# Antibody Fv variants against an Enterobacterales CPCC domain protein

The target is a cysteine-rich CPCC domain-containing protein from Enterobacterales: MIEKRSCLLPLEVGCAACHYLVFKDKKESFFEICPVCGWQNDGTKGNEYSGCNHSSMNDYRQTEDFEKNCLANSTFYIKSP

The starting Fv, with heavy (HC) and light (LC) chains each numbered sequentially: VH: QVQLQESGPGLVKPSETLSLTCTVSGFTDTYSLIHWVRQAPGKGLEWLGVIFDPEEIHYNTPFTSRLTISVDTSKNQFSLKLSSVTAADTAVYYCARTDRSMDTHWGQGTLVTVSS VL: EIVLTQSPDFQSVTPKEKVTITCRASQSVISLLHWYQQKPDQSPKLLIKHASELMSGIPSRFSGSGSGTDFTLTINSLEAEDAATYYCQQMYTSRSTFGQGTKLEIK

The two are predicted to dock like this:
């Protein structure tokens, strides 16, 4: 039996930046930092500058840090469709 | 220039509900984190909660049963209600706005006294 | 809950001297830590955001440093107008918290 982190505690809410299912519910996702990509869910949209992330979400997705973080941290998470 | 103004009754009887409003103006960006913070006389700052939109509201844990924060988005008017107040709820109550750049502006505060 | 513990609670300081105030977080807040100044009968005023970013209009004698759990506010060459209470605040989570405050007085 393979235990993924989402099997013990259902992770049903995706990170807006990387789309991995990393949060239990929408209410508790606000201002949380995605454990996969590192984006802090501050409510900013794609091209809007985010002060706490020092970037827009769309710019962050284009960085080597984003790619490295996703590769390093996504093993036990399921990506949203 | 961002301006915040708290308003409400300065005196509330024990066991009743404290009710305040905060009117926010002078900004062009729709992104707003509106915080409520209080400060008892001679004491430190106590964070009460934050509202981002009508569905995204977070409370300081001890207040979850007594505190309601809401917004009327058509008026940029934010409300705080604290039920079942006691003398321990006597404080200056502030609202503050944090924008997407994490710049924060505060209202002048309003003193609420809980007394018979 | 992330607890912020400031040190010292109170300090009496001679003008022109360097003042150091610390803030320790009960868990890492990375750099999402802010410093406020509050003078008597006034609203808090944001001095520094993100641990080290000085706000516009704040004198350059103020600086901030640190990351993770240990943060420092420094006033280099204290002025009389700097007598106030100073607070750290974390916004690492949606449930923000403040330190208990540090009161500075002038000798």
């Amino acid at each position: 039996m393979i235990e993924k982190r989402s099997c013990l505690l259902p992770l049903e809410v995706g990170c807006a930046a990387c789309h991995y299912l990393v949060f239990k519910d929408k209410k508790e996702s606000f201002f949380e930092i995605c454990p996969v990509c590192g984006w802090q869910n501050d409510g900013t949209k794609g091209n809007e500058y985010s002060g706490c992330n020092h970037s827009s979400m769309n710019d962050y997705r284009q960085t080597e840090d984003f790619e490295k973080n996703c590769l390093a941290n996504s093993t036990f998470y399921i990506k949203s469709p | 220039q961002v301006q915040l103004q708290e308003s409400g009754p300065g005196l509330v009887k024990p066991s009743e509900t404290l009710s305040l409003t905060c009117t926010v103006s002078g900004f062009t960006d729709t992104y707003s984190l509106i915080h409520w913070v209080r400060q008892a006389p001679g004491k430190g700052l106590e964070w009460l909660g934050v509202i981002f939109d009508p569905e995204e509201i977070h409370y300081n844990t001890p207040f979850t049963s007594r505190l309601t924060i809401s917004v009327d988005t058509s008026k940029n008017q934010f409300s705080l209600k604290l039920s079942s107040v006691t003398a321990a709820d006597t404080a200056v109550y502030y609202c503050a706005r944090t924008d997407r750049s994490m710049d924060t502006h505060w209202g002048q505060g309003t003193l609420v006294t809980v007394s018979s | 809950e992330i607890v912020l513990t400031q040190s010292p609670d109170f300090q009496s300081v001679t003008p022109k001297e360097k003042v150091t105030i610390t803030c320790r977080a009960s868990q890492s807040v990375i750099s999402l830590l802010h410093w406020y100044q509050q003078k008597p009968d006034q609203s808090p005023k944001l001095l520094i955001k993100h641990a080290s970013e000085l706000m516009s209009g704040i004198p350059s004698r103020f600086s901030g440093s640190g990351s993770g759990t240990d943060f420092t506010l420094t006033i280099n060459s204290l002025e009389a107008e700097d007598a106030a209470t100073y607070y750290c605040q974390q916004m690492y989570t949606s449930r923000s918290t403040f330190g208990q405050g540090t009161k500075l007085e002038i000798k």

All structures and effects on binding are computed, not measured by experiment.

## Round 1: HC L33->I + HC E56->R + LC S94->R

HC L33 rests on target F30 and F31, which LC S94 grazes, and HC E56 touches target F30. Against the target, this variant shows a large loss in predicted affinity. It cannot be placed reliably, so contacts do not reveal which mutation is responsible. The starting design remains the incumbent.

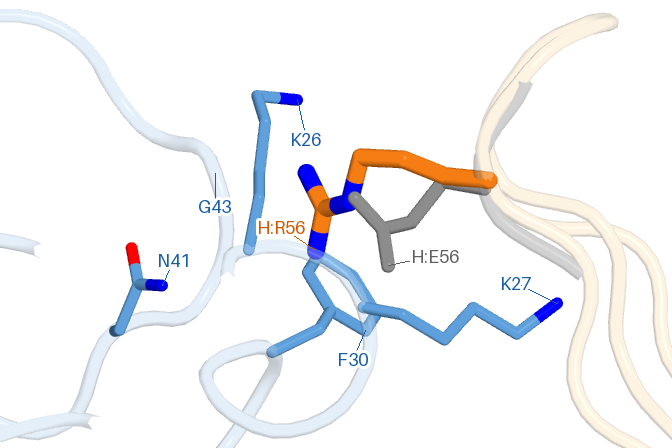
HC E56->R overlaid on the earlier pose near target K26, K27 and F30, with the old side chain gray, the new one orange and target residues blue. Only one of the repeated predictions is pictured each time, with dashes for its possible hydrogen bonds; the discussion ignores those that don't recur across predictions.

## Round 2: HC L33->V + HC H58->V + LC S94->I

HC H58 lies against target K27 and F30, while HC L33 and LC S94 face target F30 and F31. Following these mutations, modelled binding is severely impaired. No dependable pose emerges; three beta-branched side chains may fit poorly around the target's two rings.

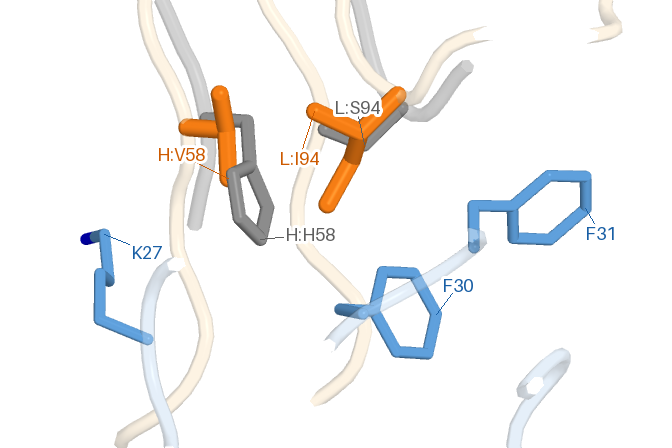
LC S94->I + HC H58->V overlaid on the earlier pose, with target K27, F30 and F31.

## Round 3: HC Y31->N + HC I57->L + LC I30->L

HC Y31 covers target D42, G43 and T44 and hydrogen-bonds to the D42 backbone. HC I57 bonds to target K27 through its backbone, and LC I30 brushes target I33. With these mutations, the Fv is predicted to grip far worse. Its placement is uncertain, and the lost tyrosine ring is only a suspect.

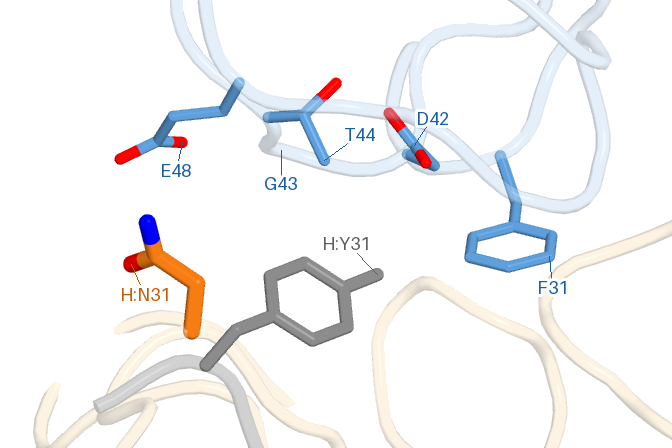
HC Y31->N overlaid on the earlier pose, with target D42, G43 and T44.

## Round 4: HC H58->N

The histidine contacts target K27 and F30. The computed effect of replacing it is unfavorable. The new contacts are unresolved, but a small amide may cover this surface less well than a ring.

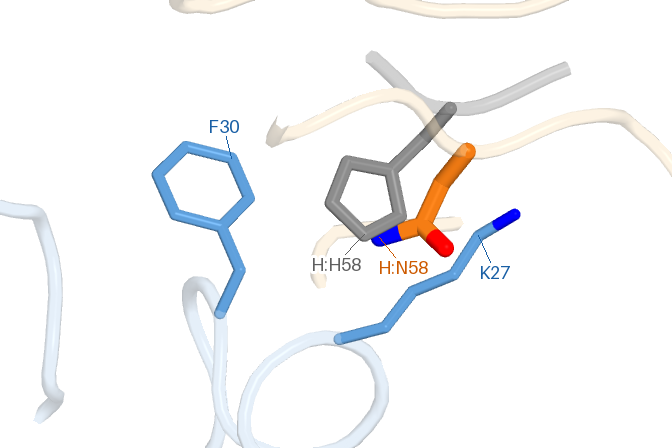
HC H58->N beside target K27 and F30.

## Round 5: HC S101->Y + LC S94->A

Both serines make only marginal contact, HC S101 with target Y49 and G51, and LC S94 with target F30 and F31. The variant gains predicted affinity and becomes the incumbent.

HC Y101 now leans on target Y49, LC A94 meets target F30, and HC R100 adds a hydrogen bond to the target Y49 backbone. Better coverage of the two aromatic rings probably helps, though neither mutation is tested alone.

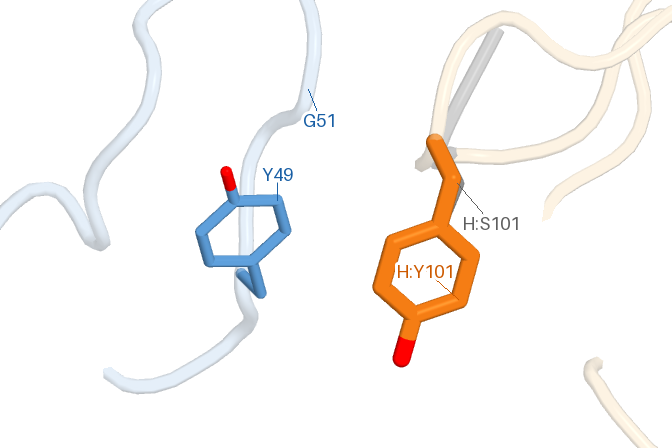
HC S101->Y with target Y49 and G51.

## Round 6: LC Y92->R

The tyrosine sits on target I33 and makes a backbone hydrogen bond to target Q40. Following the mutation, the modelled complex shows improved binding, and LC R92 is carried forward. Arginine keeps both contacts and adds a salt bridge to target E32. Its long stem likely replaces the ring's packing while its charge complements the nearby acid.

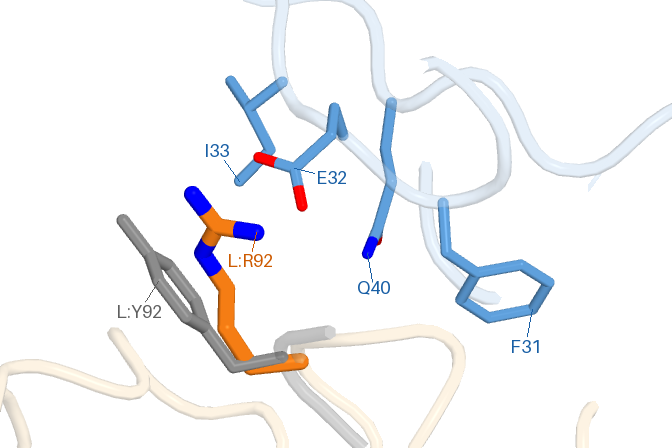
LC Y92->R with target E32, I33 and Q40.

## Round 7: HC L33->I + HC E56->D + LC T93->D

HC L33 and HC E56 both touch target F30, and LC T93 skims target F31 and E32. With these mutations, the expected grip is far weaker than the incumbent's. There is no trustworthy pose to explain it, although a beta-branched residue at HC 33 is shared with rounds 1 and 2.

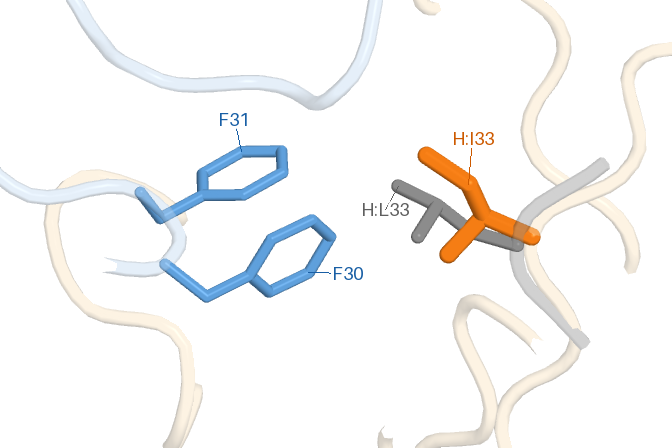
HC L33->I overlaid on the earlier pose, with target F30 and F31.

## Round 8: HC F52->T

The phenylalanine spans target F30 and G43. The predicted effect of threonine is strongly unfavorable. It still touches target F30 but loses G43, which HC Y31 now contacts, and HC D29 lies near the like-charged target E48. A broad ring seems necessary to reach the backbone exposed at the glycine.

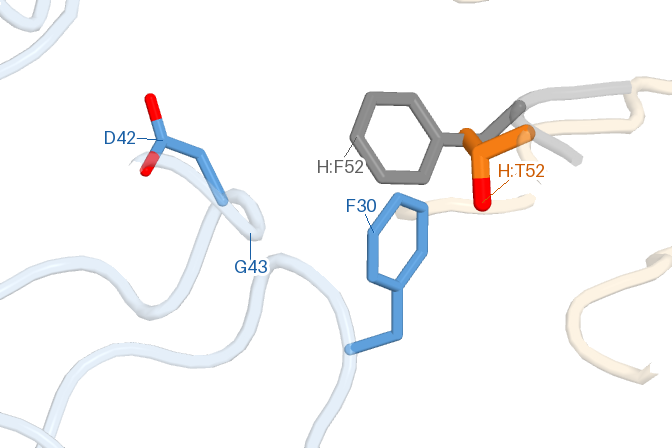
HC F52->T with target F30, D42 and G43.

## Round 9: HC F52->V

Valine replaces the same ring between target F30 and G43. This variant shows a large loss in computed affinity. Again only the target F30 contact survives, with HC Y31 picking up G43. Since valine is nonpolar, lost reach explains both results better than threonine's polarity does.

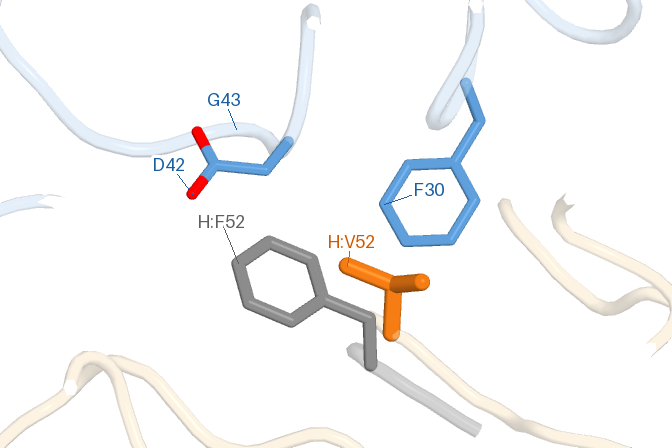
HC F52->V with target F30, D42 and G43.

## Round 10: HC Y31->F + LC R92->E + LC R95->L

HC Y31 bonds to the target D42 backbone, LC R92 pairs with target E32, and LC R95 just reaches target E28. Following these mutations, predicted binding is greatly impaired. The pose is unreliable, but plausible causes include the missing hydroxyl and the removal or reversal of positive charges facing target acids.

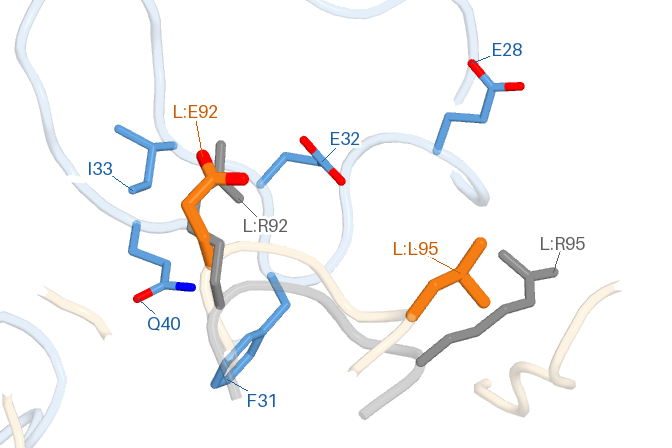
LC R92->E + LC R95->L with target E28, E32 and I33.

## Round 11: HC E56->I + HC R100->P + LC R92->Y

HC E56 touches target F30, and LC R92 pairs with target E32. HC R100 lies along target E48 and Y49, forming a salt bridge to E48 and hydrogen bonds to the Y49 and G51 backbones. With all three replaced, the modelled Fv grips far worse.

HC P100 keeps only the bond to target G51, and LC Y92 gives up the E32 salt bridge. These losses apparently outweigh new contacts from HC I56 and HC E55 to target K26. Proline cannot take all the blame, since round 6 is also undone.

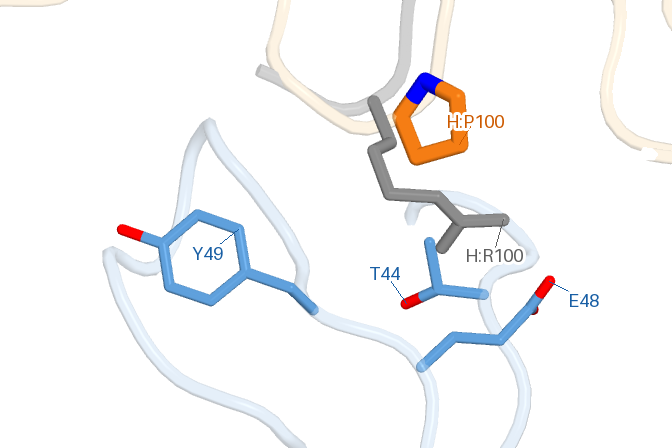
HC R100->P with target T44, E48 and Y49.

## Round 12: HC Y31->D

In the incumbent, the tyrosine touches target D42 and T44 and bonds to the D42 backbone. The computed effect of aspartate is strongly unfavorable. No clear pose results, but a short acid would likely lose the ring's packing and be repelled by target D42.

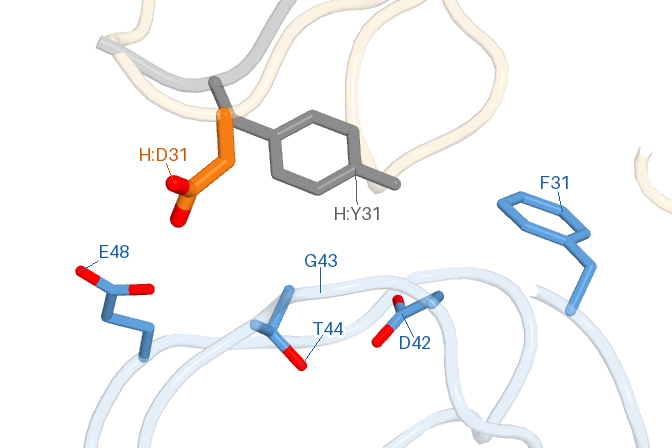
HC Y31->D overlaid on the earlier pose, with target D42, T44 and E48.

## Round 13: HC L33->F

The leucine nestles against target F30 and F31. The phenylalanine variant shows a steep drop in predicted affinity. It touches the same two rings, and HC Y31 even gains a hydrogen bond to target D42, so the contacts do not explain the loss. The site may be sensitive to side-chain shape.

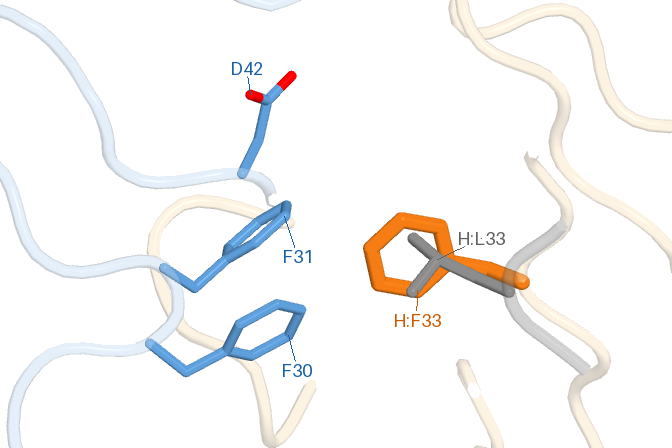
HC L33->F with target F30, F31 and D42.

## Round 14: LC S31->D

The serine has no consistent contact with the target. Following the mutation, computed binding improves, and LC D31 joins the incumbent. The aspartate hydrogen-bonds to target H54. Elsewhere, LC H50 and LC R92 gain bonds to the backbones of target G51 and F31 respectively, and HC Y31 contacts target G43. A new polar anchor may help seat the wider interface.

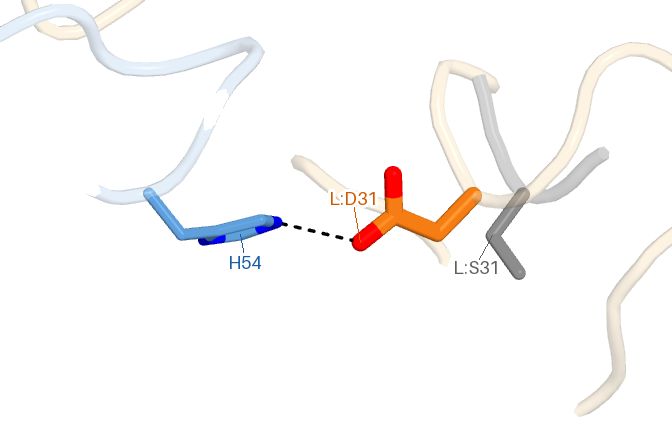
LC S31->D with target H54.

## Round 15: HC L33->K + HC F52->W

Both original residues press on target F30, with the leucine also reaching target F31 and the phenylalanine target G43. With this pair of mutations, the predicted grip is far worse. The Fv finds no settled position; a charge in a nonpolar site or an oversized ring could be responsible.

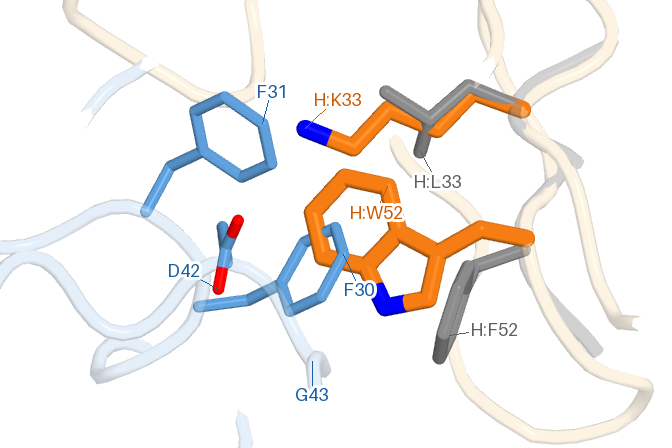
HC L33->K + HC F52->W overlaid on the earlier pose, with target F30, F31 and G43.

## Round 16: HC R100->Q

In the current incumbent, the arginine bonds to the backbones of target Y49 and G51 but no longer pairs with E48. The predicted effect of glutamine is roughly neutral, and the incumbent stays. Both bonds persist, suggesting that positive charge is dispensable here.

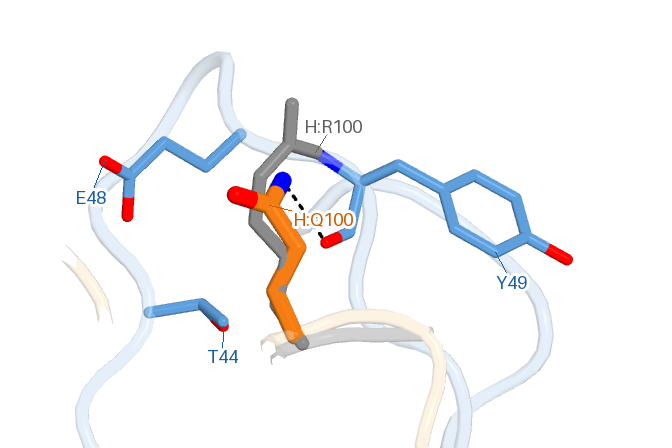
HC R100->Q with target T44, E48 and Y49.

## Round 17: HC E56->M + HC R100->S + LC H50->T

HC E56 touches target F30, and HC R100 bonds to target Y49 and G51. LC H50 contacts target G51 and H54 and bonds to the G51 backbone. The variant gains predicted affinity, and all three mutations are kept.

HC M56 stretches across target K26, K27 and F30, HC S100 preserves both hydrogen bonds, and LC T50 only grazes target G51. HC H58 trades its target F30 contact for a bond to the K27 backbone. Methionine's wider packing is a plausible source of the gain, but no variant isolates it.

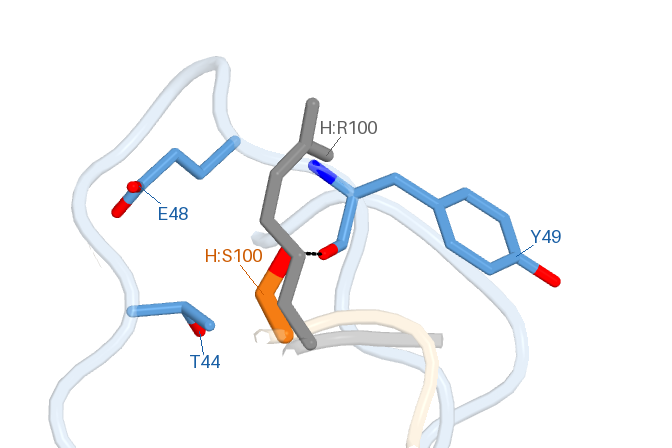
HC R100->S with target T44, E48 and Y49.

## The resulting design

The best design carries HC E56->M + HC R100->S + HC S101->Y + LC S31->D + LC H50->T + LC Y92->R + LC S94->A. It is predicted to bind far better than the start, with a confidently modelled interface.

Its sequence: VH: QVQLQESGPGLVKPSETLSLTCTVSGFTDTYSLIHWVRQAPGKGLEWLGVIFDPEMIHYNTPFTSRLTISVDTSKNQFSLKLSSVTAADTAVYYCARTDSYMDTHWGQGTLVTVSS VL: EIVLTQSPDFQSVTPKEKVTITCRASQSVIDLLHWYQQKPDQSPKLLIKTASELMSGIPSRFSGSGSGTDFTLTINSLEAEDAATYYCQQMRTARSTFGQGTKLEIK

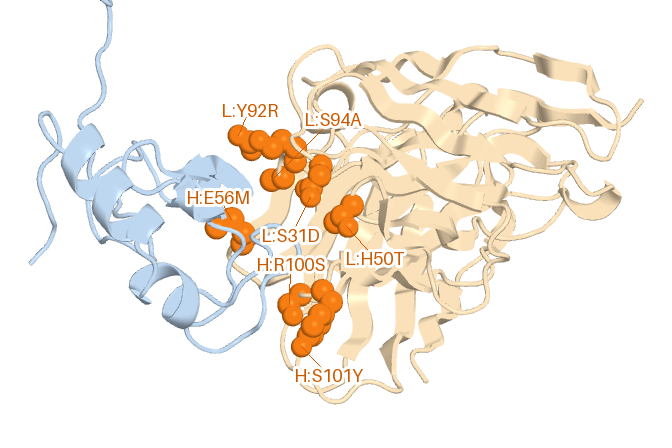
The final complex, with the target pale blue, the binder pale orange and side chains that differ from the start as orange spheres.

## What this target wants

The predictions favor closely fitted nonpolar side chains around target F30 and F31: leucine at HC 33 and phenylalanine at HC 52. HC M56 and LC A94 extend that patch, and HC Y101 covers target Y49, though each is supported only in combination. Tyrosine is preferred at HC 31, over target D42 to T44, and histidine at HC 58, against target K27. HC M102 and LC L32 contact target C52 but are never varied.

Among polar contacts, the models favor aspartate at LC 31 for target H54 and arginine at LC 92. The latter's salt bridge to target E32 is absent from the final model, where it holds target F31, I33 and Q40, and LC R95 pairs with target E28. HC 100 accommodates arginine, glutamine or serine, which all keep the bonds to the target Y49 and G51 backbones.

The predictions argue against shrinking HC F52, enlarging HC L33, or placing an acid at HC 31 or asparagine at HC 58. Beta-branched or charged residues at HC 33, proline at HC 100 and glutamate at LC 92 also look best avoided, on the weaker evidence of combined mutations.